The target is Immunity protein 53 of a polymorphic toxin system, from Bacteroidota.

Target sequence: MKIFISPLAKPDWAVDKDVFIEALRTNWKEVIINKIEDESRKYSFTWSITQNDKDVLEGKLDKDGSTFVLESEDYLLLYKCSLYCREFMPSTAHIIFYDENYSFNLELNDKLSKKDFIDVL

Starting binder: SEEEEEEYPFKFPDNLSEIKKVFYTMIMKKIKKLKKQVEEGEDKKELKKKLKKFIERQRKLAKLLGVDVDELFEEDEELRKKLDELMELLS

Co-folded model of the target and the binder:
Amino acid sequence: MKIFISPLAKPDWAVDKDVFIEALRTNWKEVIINKIEDESRKYSFTWSITQNDKDVLEGKLDKDGSTFVLESEDYLLLYKCSLYCREFMPSTAHIIFYDENYSFNLELNDKLSKKDFIDVL
Amino acid sequence: SEEEEEEYPFKFPDNLSEIKKVFYTMIMKKIKKLKKQVEEGEDKKELKKKLKKFIERQRKLAKLLGVDVDELFEEDEELRKKLDELMELLS
């Protein structure tokens, strides 16, 4: 499952990528982080969470610092990482998650239960 | 499997016409999914509850973007027809 986490409106803020990356290393024991220096690319960095040399979640942050892309077949991990990403955005912002085919969307905030998140996928 | 990803429809659109298309697409796909679940014998009472909750959520979210979901149902006969058919199946 690939999902996008994005503000509804053009933000006046950006996720601080260096702060986010440092926090990733603290919270995810086996995270692999790749910074992207090519300015023609849409993403500023990617990360992978692995278990036993197997990728279980991949994440990206766009270069504007506003849109995360997460991909995982582990829906509980997808939920946890979604809430994690949300914490680095202003609490007053309206943030949604949706898929590449626009089959669902839902507001992402700290009140979103695991059940409600997984049920929409 | 290429690492080079170009223009994806992954950013939420910022113009009204495209925003309406996204809501139309999501609602239509949800209606089709729920119809399939009815045909597979899933609990109609639970599916009706899911549909009502979904529509309410879309209505609230669309309002933040200046889109009236009820107007989409009024303006698009195919969407309205599909919703009515599903509601009949769930009754």

All structures and binding effects here are computed predictions, not measurements.

## Round 1

Problem: Binder F10, in a loop, packs against target F4 and makes a backbone hydrogen bond to Y98. Binder E3 and F23 only graze target R41 and N105, respectively. How would E3I + F10L + F23Y fare relative to the starting design?

Solution: Likely better, and it becomes the current lead. L10 keeps the old contacts and adds target E100 and Y102, Y23 hydrogen-bonds to target N105, and I3 makes no lasting contact. Leucine may fit this aromatic patch more snugly, but no mutation can be credited alone.

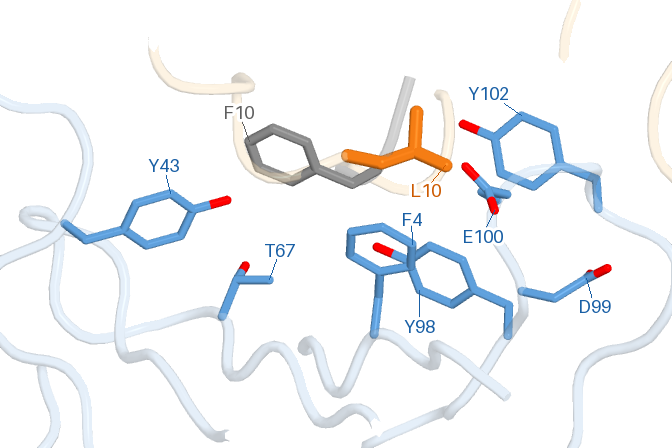
F10L near target F4, Y98 and Y102, with the old side chain gray, the new one orange and target residues blue. Each close-up shows one of several predicted models, with close polar atoms joined by dashes; the text goes by what most predictions agree on, which may be fewer bonds.

## Round 2

Problem: In the binder's first helix, M26 rests against target S103, F104 and N105. In the second, L61 meets target I96, N105 and L106. M26L + L61R: keep or toss?

Solution: Toss; predicted binding worsens greatly. No reliable binding pose emerges. Arginine brings charge into a largely greasy contact, and leucine has less reach than methionine; either could be responsible.

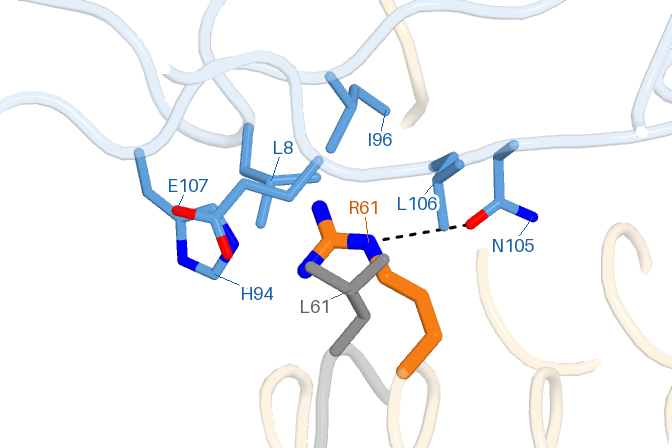
L61R with target I96, N105 and L106.

## Round 3

Problem: Binder L10 lies against target F4, Y98, E100 and Y102, and binder M26 against target S103 through N105. Should L10E + M26K be avoided?

Solution: Yes, predicted binding drops sharply, and the binder cannot be placed with confidence. Both mutations put charges beside aromatic rings, where shedding water is probably costly. E10 might also repel target E100.

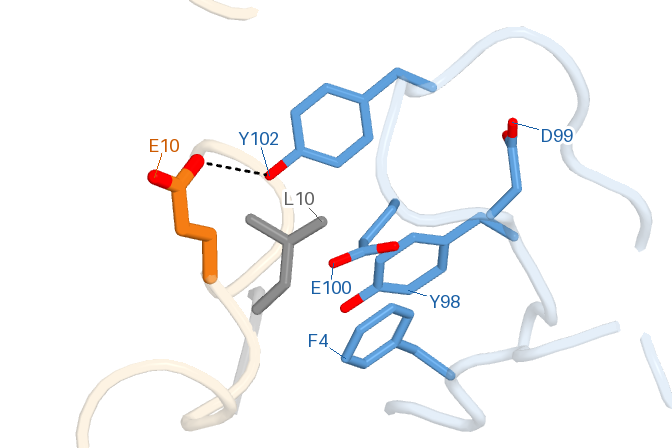
L10E with target F4, Y98, E100 and Y102.

## Round 4

Problem: Binder L10 occupies the aromatic patch around target Y98, while binder L61 covers target I96 and L106. How would L10M + L61K compare with the current lead?

Solution: Likely far worse, with no dependable pose. Methionine preserves hydrophobic character, so the charged lysine is the stronger suspect, echoing the arginine in round 2.

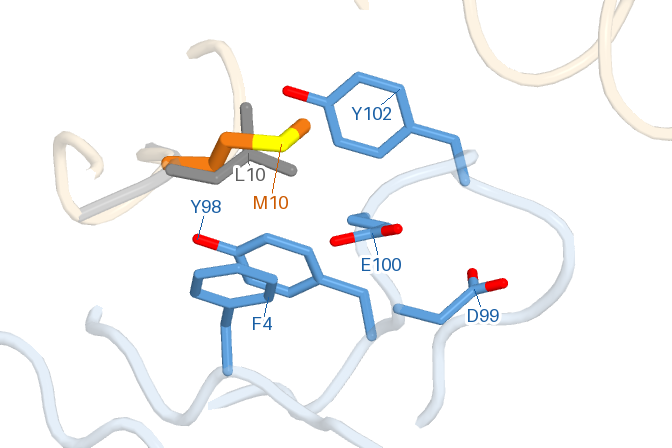
L10M with target F4, Y98 and Y102.

## Round 5

Problem: Binder loop residue F12 contacts target I96, Y98, Y102 and N105, with a backbone hydrogen bond to Y98. Binder L65, in the second helix, touches target L8. Is F12T + L65W one to keep or toss?

Solution: Toss; computed binding is much poorer, and the pose becomes uncertain. Threonine gives up a broad aromatic surface, while tryptophan may crowd target L8.

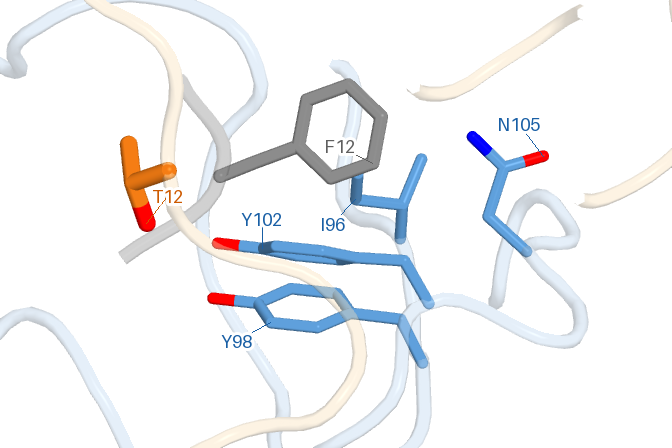
F12T, with the variant overlaid on the earlier pose, near target I96, Y98 and Y102.

## Round 6

Problem: Binder F12, M26 and L61 together cover the target surface from I96 to L106. Should F12I + M26K + L61F be avoided?

Solution: Yes, binding is expected to fall steeply. No convincing complex forms. Isoleucine and phenylalanine stay hydrophobic but change shape, and lysine adds charge, so several packing defects may coincide.

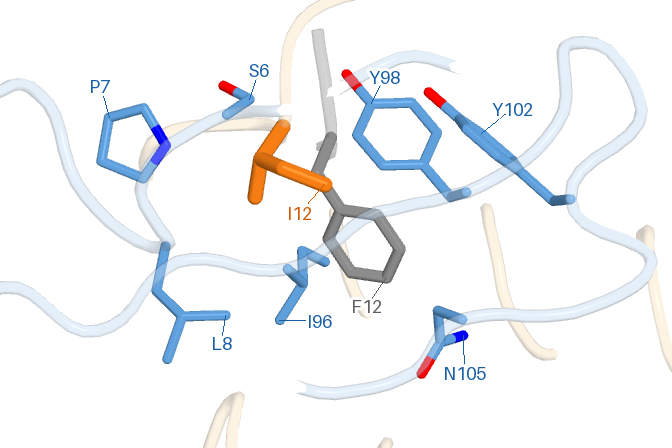
F12I with target I96, Y98, Y102 and N105.

## Round 7

Problem: Binder M26 sits against target S103, F104 and N105. Were the binder to carry M26F alone, how would it fare against the current lead?

Solution: Likely better, and the mutation is carried forward. F26 keeps target F104 and N105 and trades S103 for Y98 and Y102. Its ring plausibly fills this aromatic cluster better than a slender chain, even though binder K11 and F12 lose some contacts.

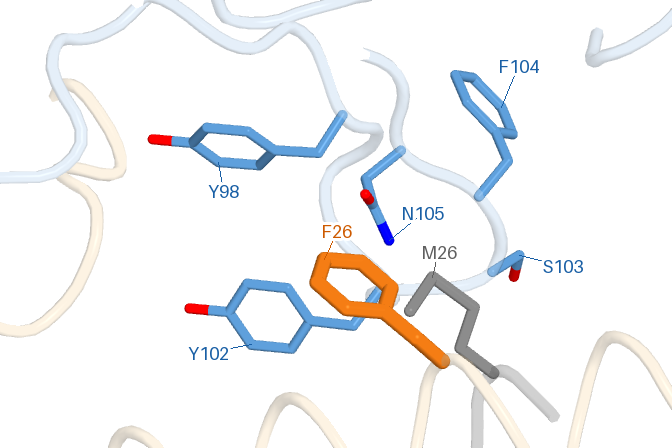
M26F among target Y98, Y102, F104 and N105.

## Round 8

Problem: On the binder's second helix, R57 leans on target L106 and forms a salt bridge with D116, while L64 touches target H94. R57E + L64Y: keep or toss?

Solution: Keep; predicted binding improves, giving a new lead with a shifted pose. Y64 packs against target L8 and H94 and hydrogen-bonds to E107. E57 retains target L106 and hydrogen-bonds to the backbone of E107. These gains may outweigh the lost salt bridge and the like charges of binder E57 and target E107, though the two mutations are not separated.

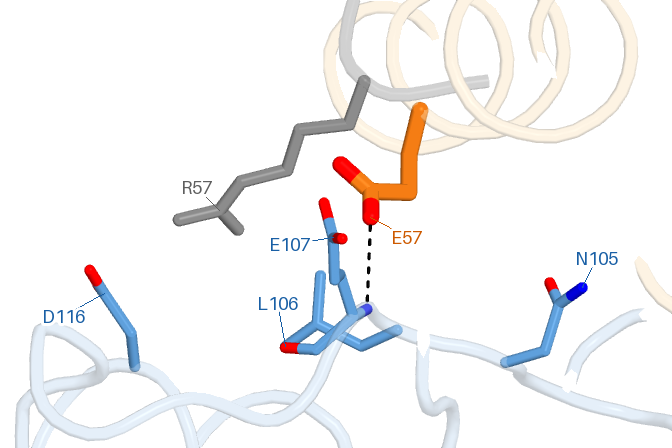
R57E with target L106, E107 and D116.

## Round 9

Problem: Binder E57 engages target L106 and the E107 backbone, binder Q58 hydrogen-bonds to target N105, and binder L61 now packs against target L8 and I96. Should E57Q + Q58I + L61I be avoided?

Solution: Yes, modelled binding drops heavily, leaving no trustworthy pose. Isoleucine cannot make Q58's side-chain hydrogen bond, and two beta-branched residues may distort the helix or its packing. Any benefit from removing E57's charge is hidden.

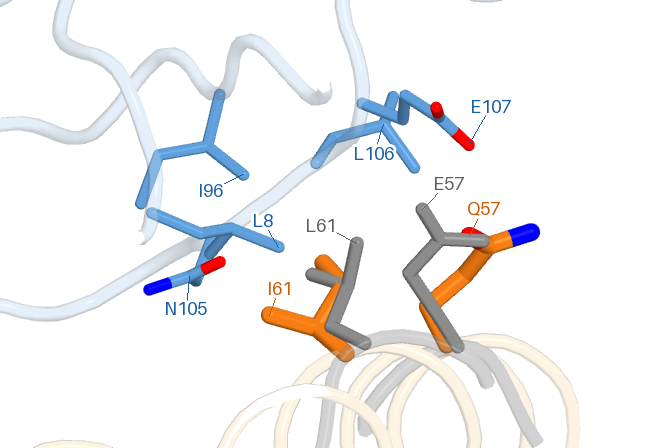
L61I and E57Q with target L8, I96, L106 and E107.

## Round 10

Problem: Binder E7 only brushes target K42. Binder Y64 contacts target L8 and H94 and hydrogen-bonds to E107. How would E7R + Y64F fare against the current lead?

Solution: Likely worse, so the lead stands. F64 preserves the packing but loses the hydrogen bond, while R7 skims target K42 and E100. The missing hydroxyl is a plausible cause, although arginine beside a lysine may also hurt.

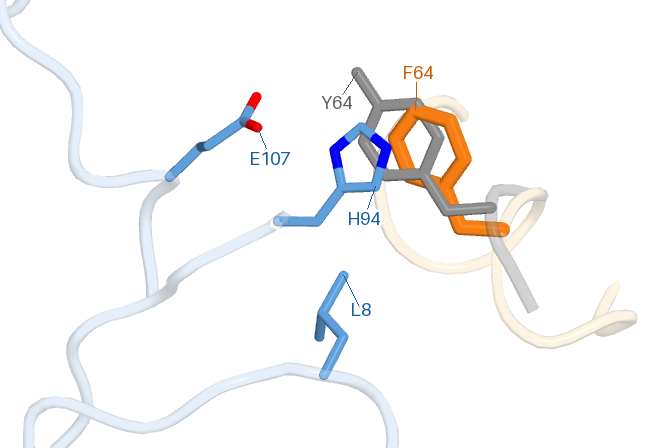
Y64F with target L8, H94 and E107.

## Round 11

Problem: Binder L10 packs against target Y98 and Y102, while binder K11 has no persistent partner. Keep or toss L10G + K11R?

Solution: Toss; predicted binding worsens. G10 makes only a backbone hydrogen bond to target Y98, and R11 glances off several residues. The pose shifts, moving binder F12 from target P7 and A9 toward L8 and I96. Glycine probably sacrifices packing and loosens the loop, but arginine may contribute.

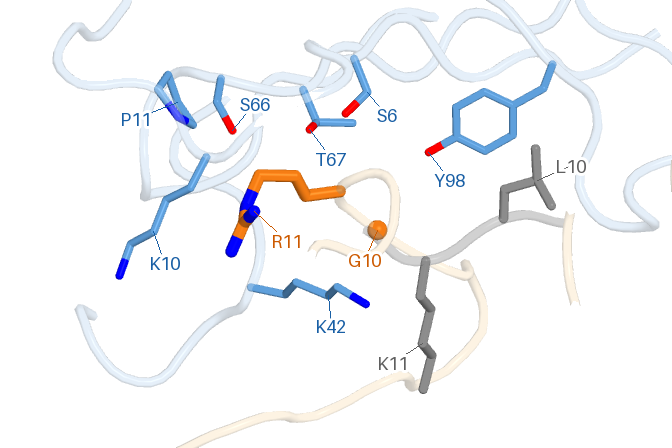
L10G and K11R, with the old binder overlaid on the new pose, near target S6, T67 and Y98.

## Round 12

Problem: Binder I3 contacts target T46 and hydrogen-bonds through backbone to R41. Binder E6 has a salt bridge to target K2 and a backbone bond to K42, and binder E57 holds target L106 and E107. Should I3L + E6R + E57A be avoided?

Solution: Yes, expected binding falls a long way. L3 loses steady contact, R6 barely reaches target K42, and A57 barely reaches target L106. Binder K60 and Y64 also lose interactions with target E107. Reversing a charge near target lysines and trimming the helix contact could both be costly.

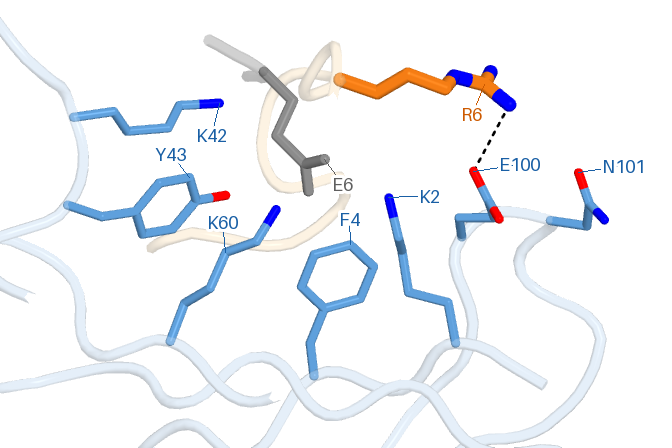
E6R with target K2, K42 and Y43.

## Round 13

Problem: Binder F26 nestles among target Y98, Y102, F104 and N105, while binder E57 touches target L106 and bonds to the E107 backbone. How would F26M + E57D compare with the current lead?

Solution: Likely worse. M26 gains target S103 but loses Y98, consistent with round 7's preference for the ring. D57 keeps target L106 but lacks the hydrogen bond, presumably because it is one carbon shorter.

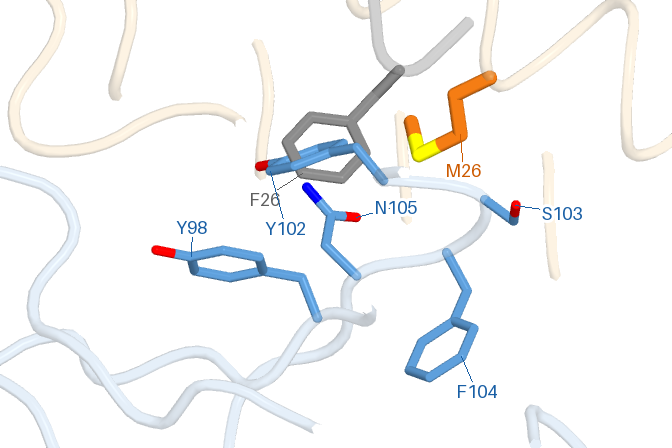
F26M with target Y98, Y102, S103 and F104.

## Round 14

Problem: Binder K33, in the first helix, hardly touches target S103, and binder E57 lies against target L106 and E107. K33T + E57W: keep or toss?

Solution: Toss; predicted binding deteriorates greatly, and no credible pose remains. Since K33 makes so little contact, suspicion falls on tryptophan, which is bulky and cannot accept a backbone hydrogen bond as glutamate does.

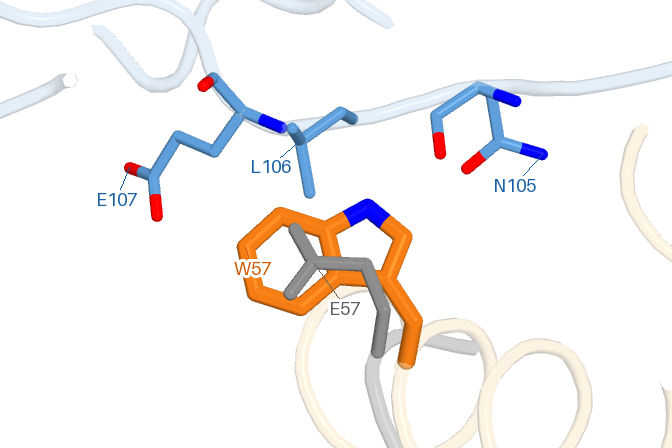
E57W with target N105, L106 and E107.

## Round 15

Problem: Binder E5, near the N-terminus, forms a salt bridge with target R41. Binder Y23 now only grazes target L8 and N105. Should E5S + Y23F be avoided?

Solution: No, it boosts predicted binding and becomes the current lead. S5 just brushes target K2, F23 has no stable contact, and binder Y8 gains a backbone hydrogen bond to target Y102. The mutated residues' contacts do not explain the gain; the loop may simply settle better.

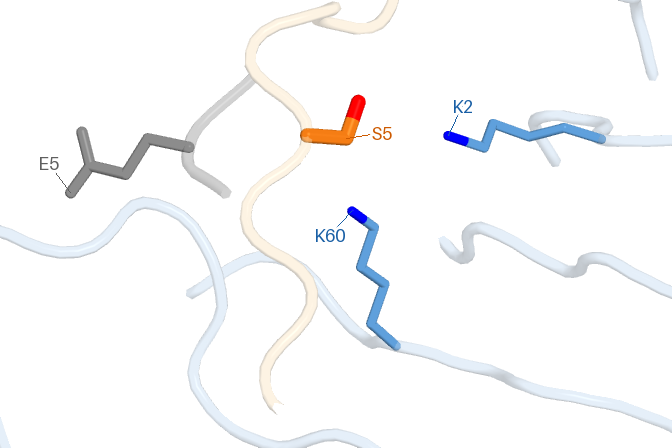
E5S, with the old binder overlaid on the new pose, near target K2 and K60.

## Round 16

Problem: Binder I3 now makes only slight contact with target K60. Were the binder to carry I3E, how would it fare against the current lead?

Solution: Likely worse. E3 finds no steady partner, and the pose shifts: binder Y8 loses its bond to target Y102, binder P9 leaves target F4, and binder F12 leaves target P7. The effect seems indirect, perhaps acting through the loop's placement.

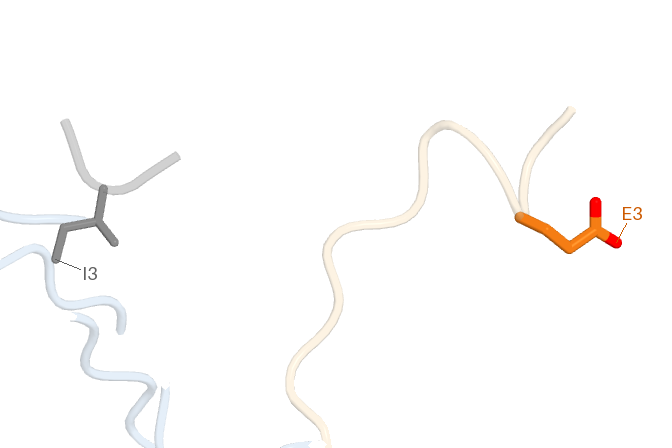
I3E, with the old binder overlaid on the new pose and no target residue near enough to draw.

## Round 17

Problem: Binder L10 packs against target Y98 and Y102, with a backbone bond to Y98. Binder K53, in the second helix, forms a salt bridge with target D116. Keep or toss L10M + K53Q?

Solution: Toss; computed binding worsens. M10 keeps the backbone bond and packs against target F4, E100 and Y102 in a shifted pose, while Q53 loses contact. The missing salt bridge or the rearranged loop could account for the decline. Methionine still permits a pose here, strengthening the suspicion of L61K in round 4.

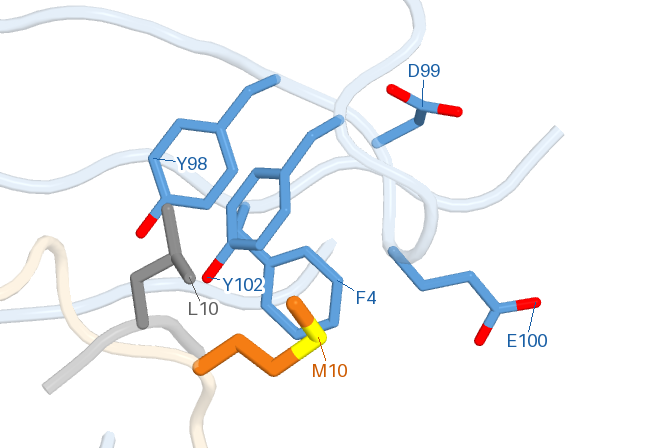
L10M with target F4, Y98, E100 and Y102.

## Round 18

Problem: Neither binder K11, in the loop, nor binder F73, in the third helix, has a steady target contact. Should K11R + F73L be avoided?

Solution: Yes, predicted binding drops substantially. R11 skims target S6, S66, T67 and Y98, while L73 stays clear of the target. As in round 11, the pose shifts and binder F12 leaves target P7 and A9, hinting that arginine redirects the loop. F73L might also disturb the binder's own packing.

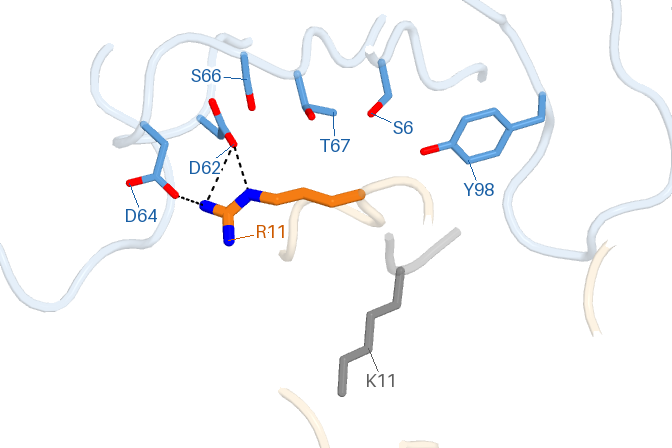
K11R, with the old binder overlaid on the new pose, near target S6, S66, T67 and Y98.

## What the predictions favor

The best design is the lead from round 15, carrying E3I + E5S + F10L + M26F + R57E + L64Y, with position 23 back to phenylalanine. It is predicted to bind far better than the start, with a confidently modelled interface.

Final binder: SEIESEEYPLKFPDNLSEIKKVFYTFIMKKIKKLKKQVEEGEDKKELKKKLKKFIEEQRKLAKYLGVDVDELFEEDEELRKKLDELMELLS

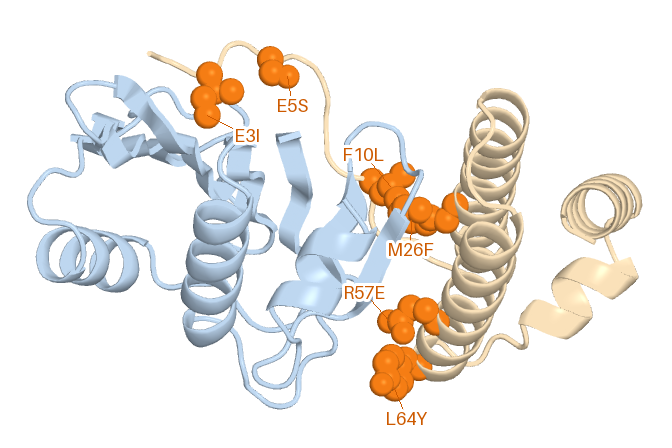
The final complex, with the target pale blue, the binder pale orange and side chains that differ from the start as orange spheres.

The predictions favor hydrophobic packing on two neighboring target patches. Around target Y98, Y102 and F104, they favor an aromatic ring at binder position 26 and leucine at 10. Around target L8, I96 and H94, they favor leucines at binder 61 and 65 and tyrosine at 64, whose hydroxyl reaches target E107.

Polar contacts border these patches: binder E57 with the target E107 backbone, binder K60 with its side chain, binder Q58 with target N105, and binder K53 with target D116. In the binder's loop, P9 covers target F4 and F12 sits against target P7 and A9, an arrangement that isoleucine at 3 appears to support indirectly.

The predictions disfavor charges at binder 10, 26 and 61, even conservative swaps at 61, smaller residues at 12, arginine at 6 or 11, and shorter or bulkier residues at 57. Most of these lessons rest on combined mutations; only the preferences for F26 over methionine and I3 over glutamate are tested alone.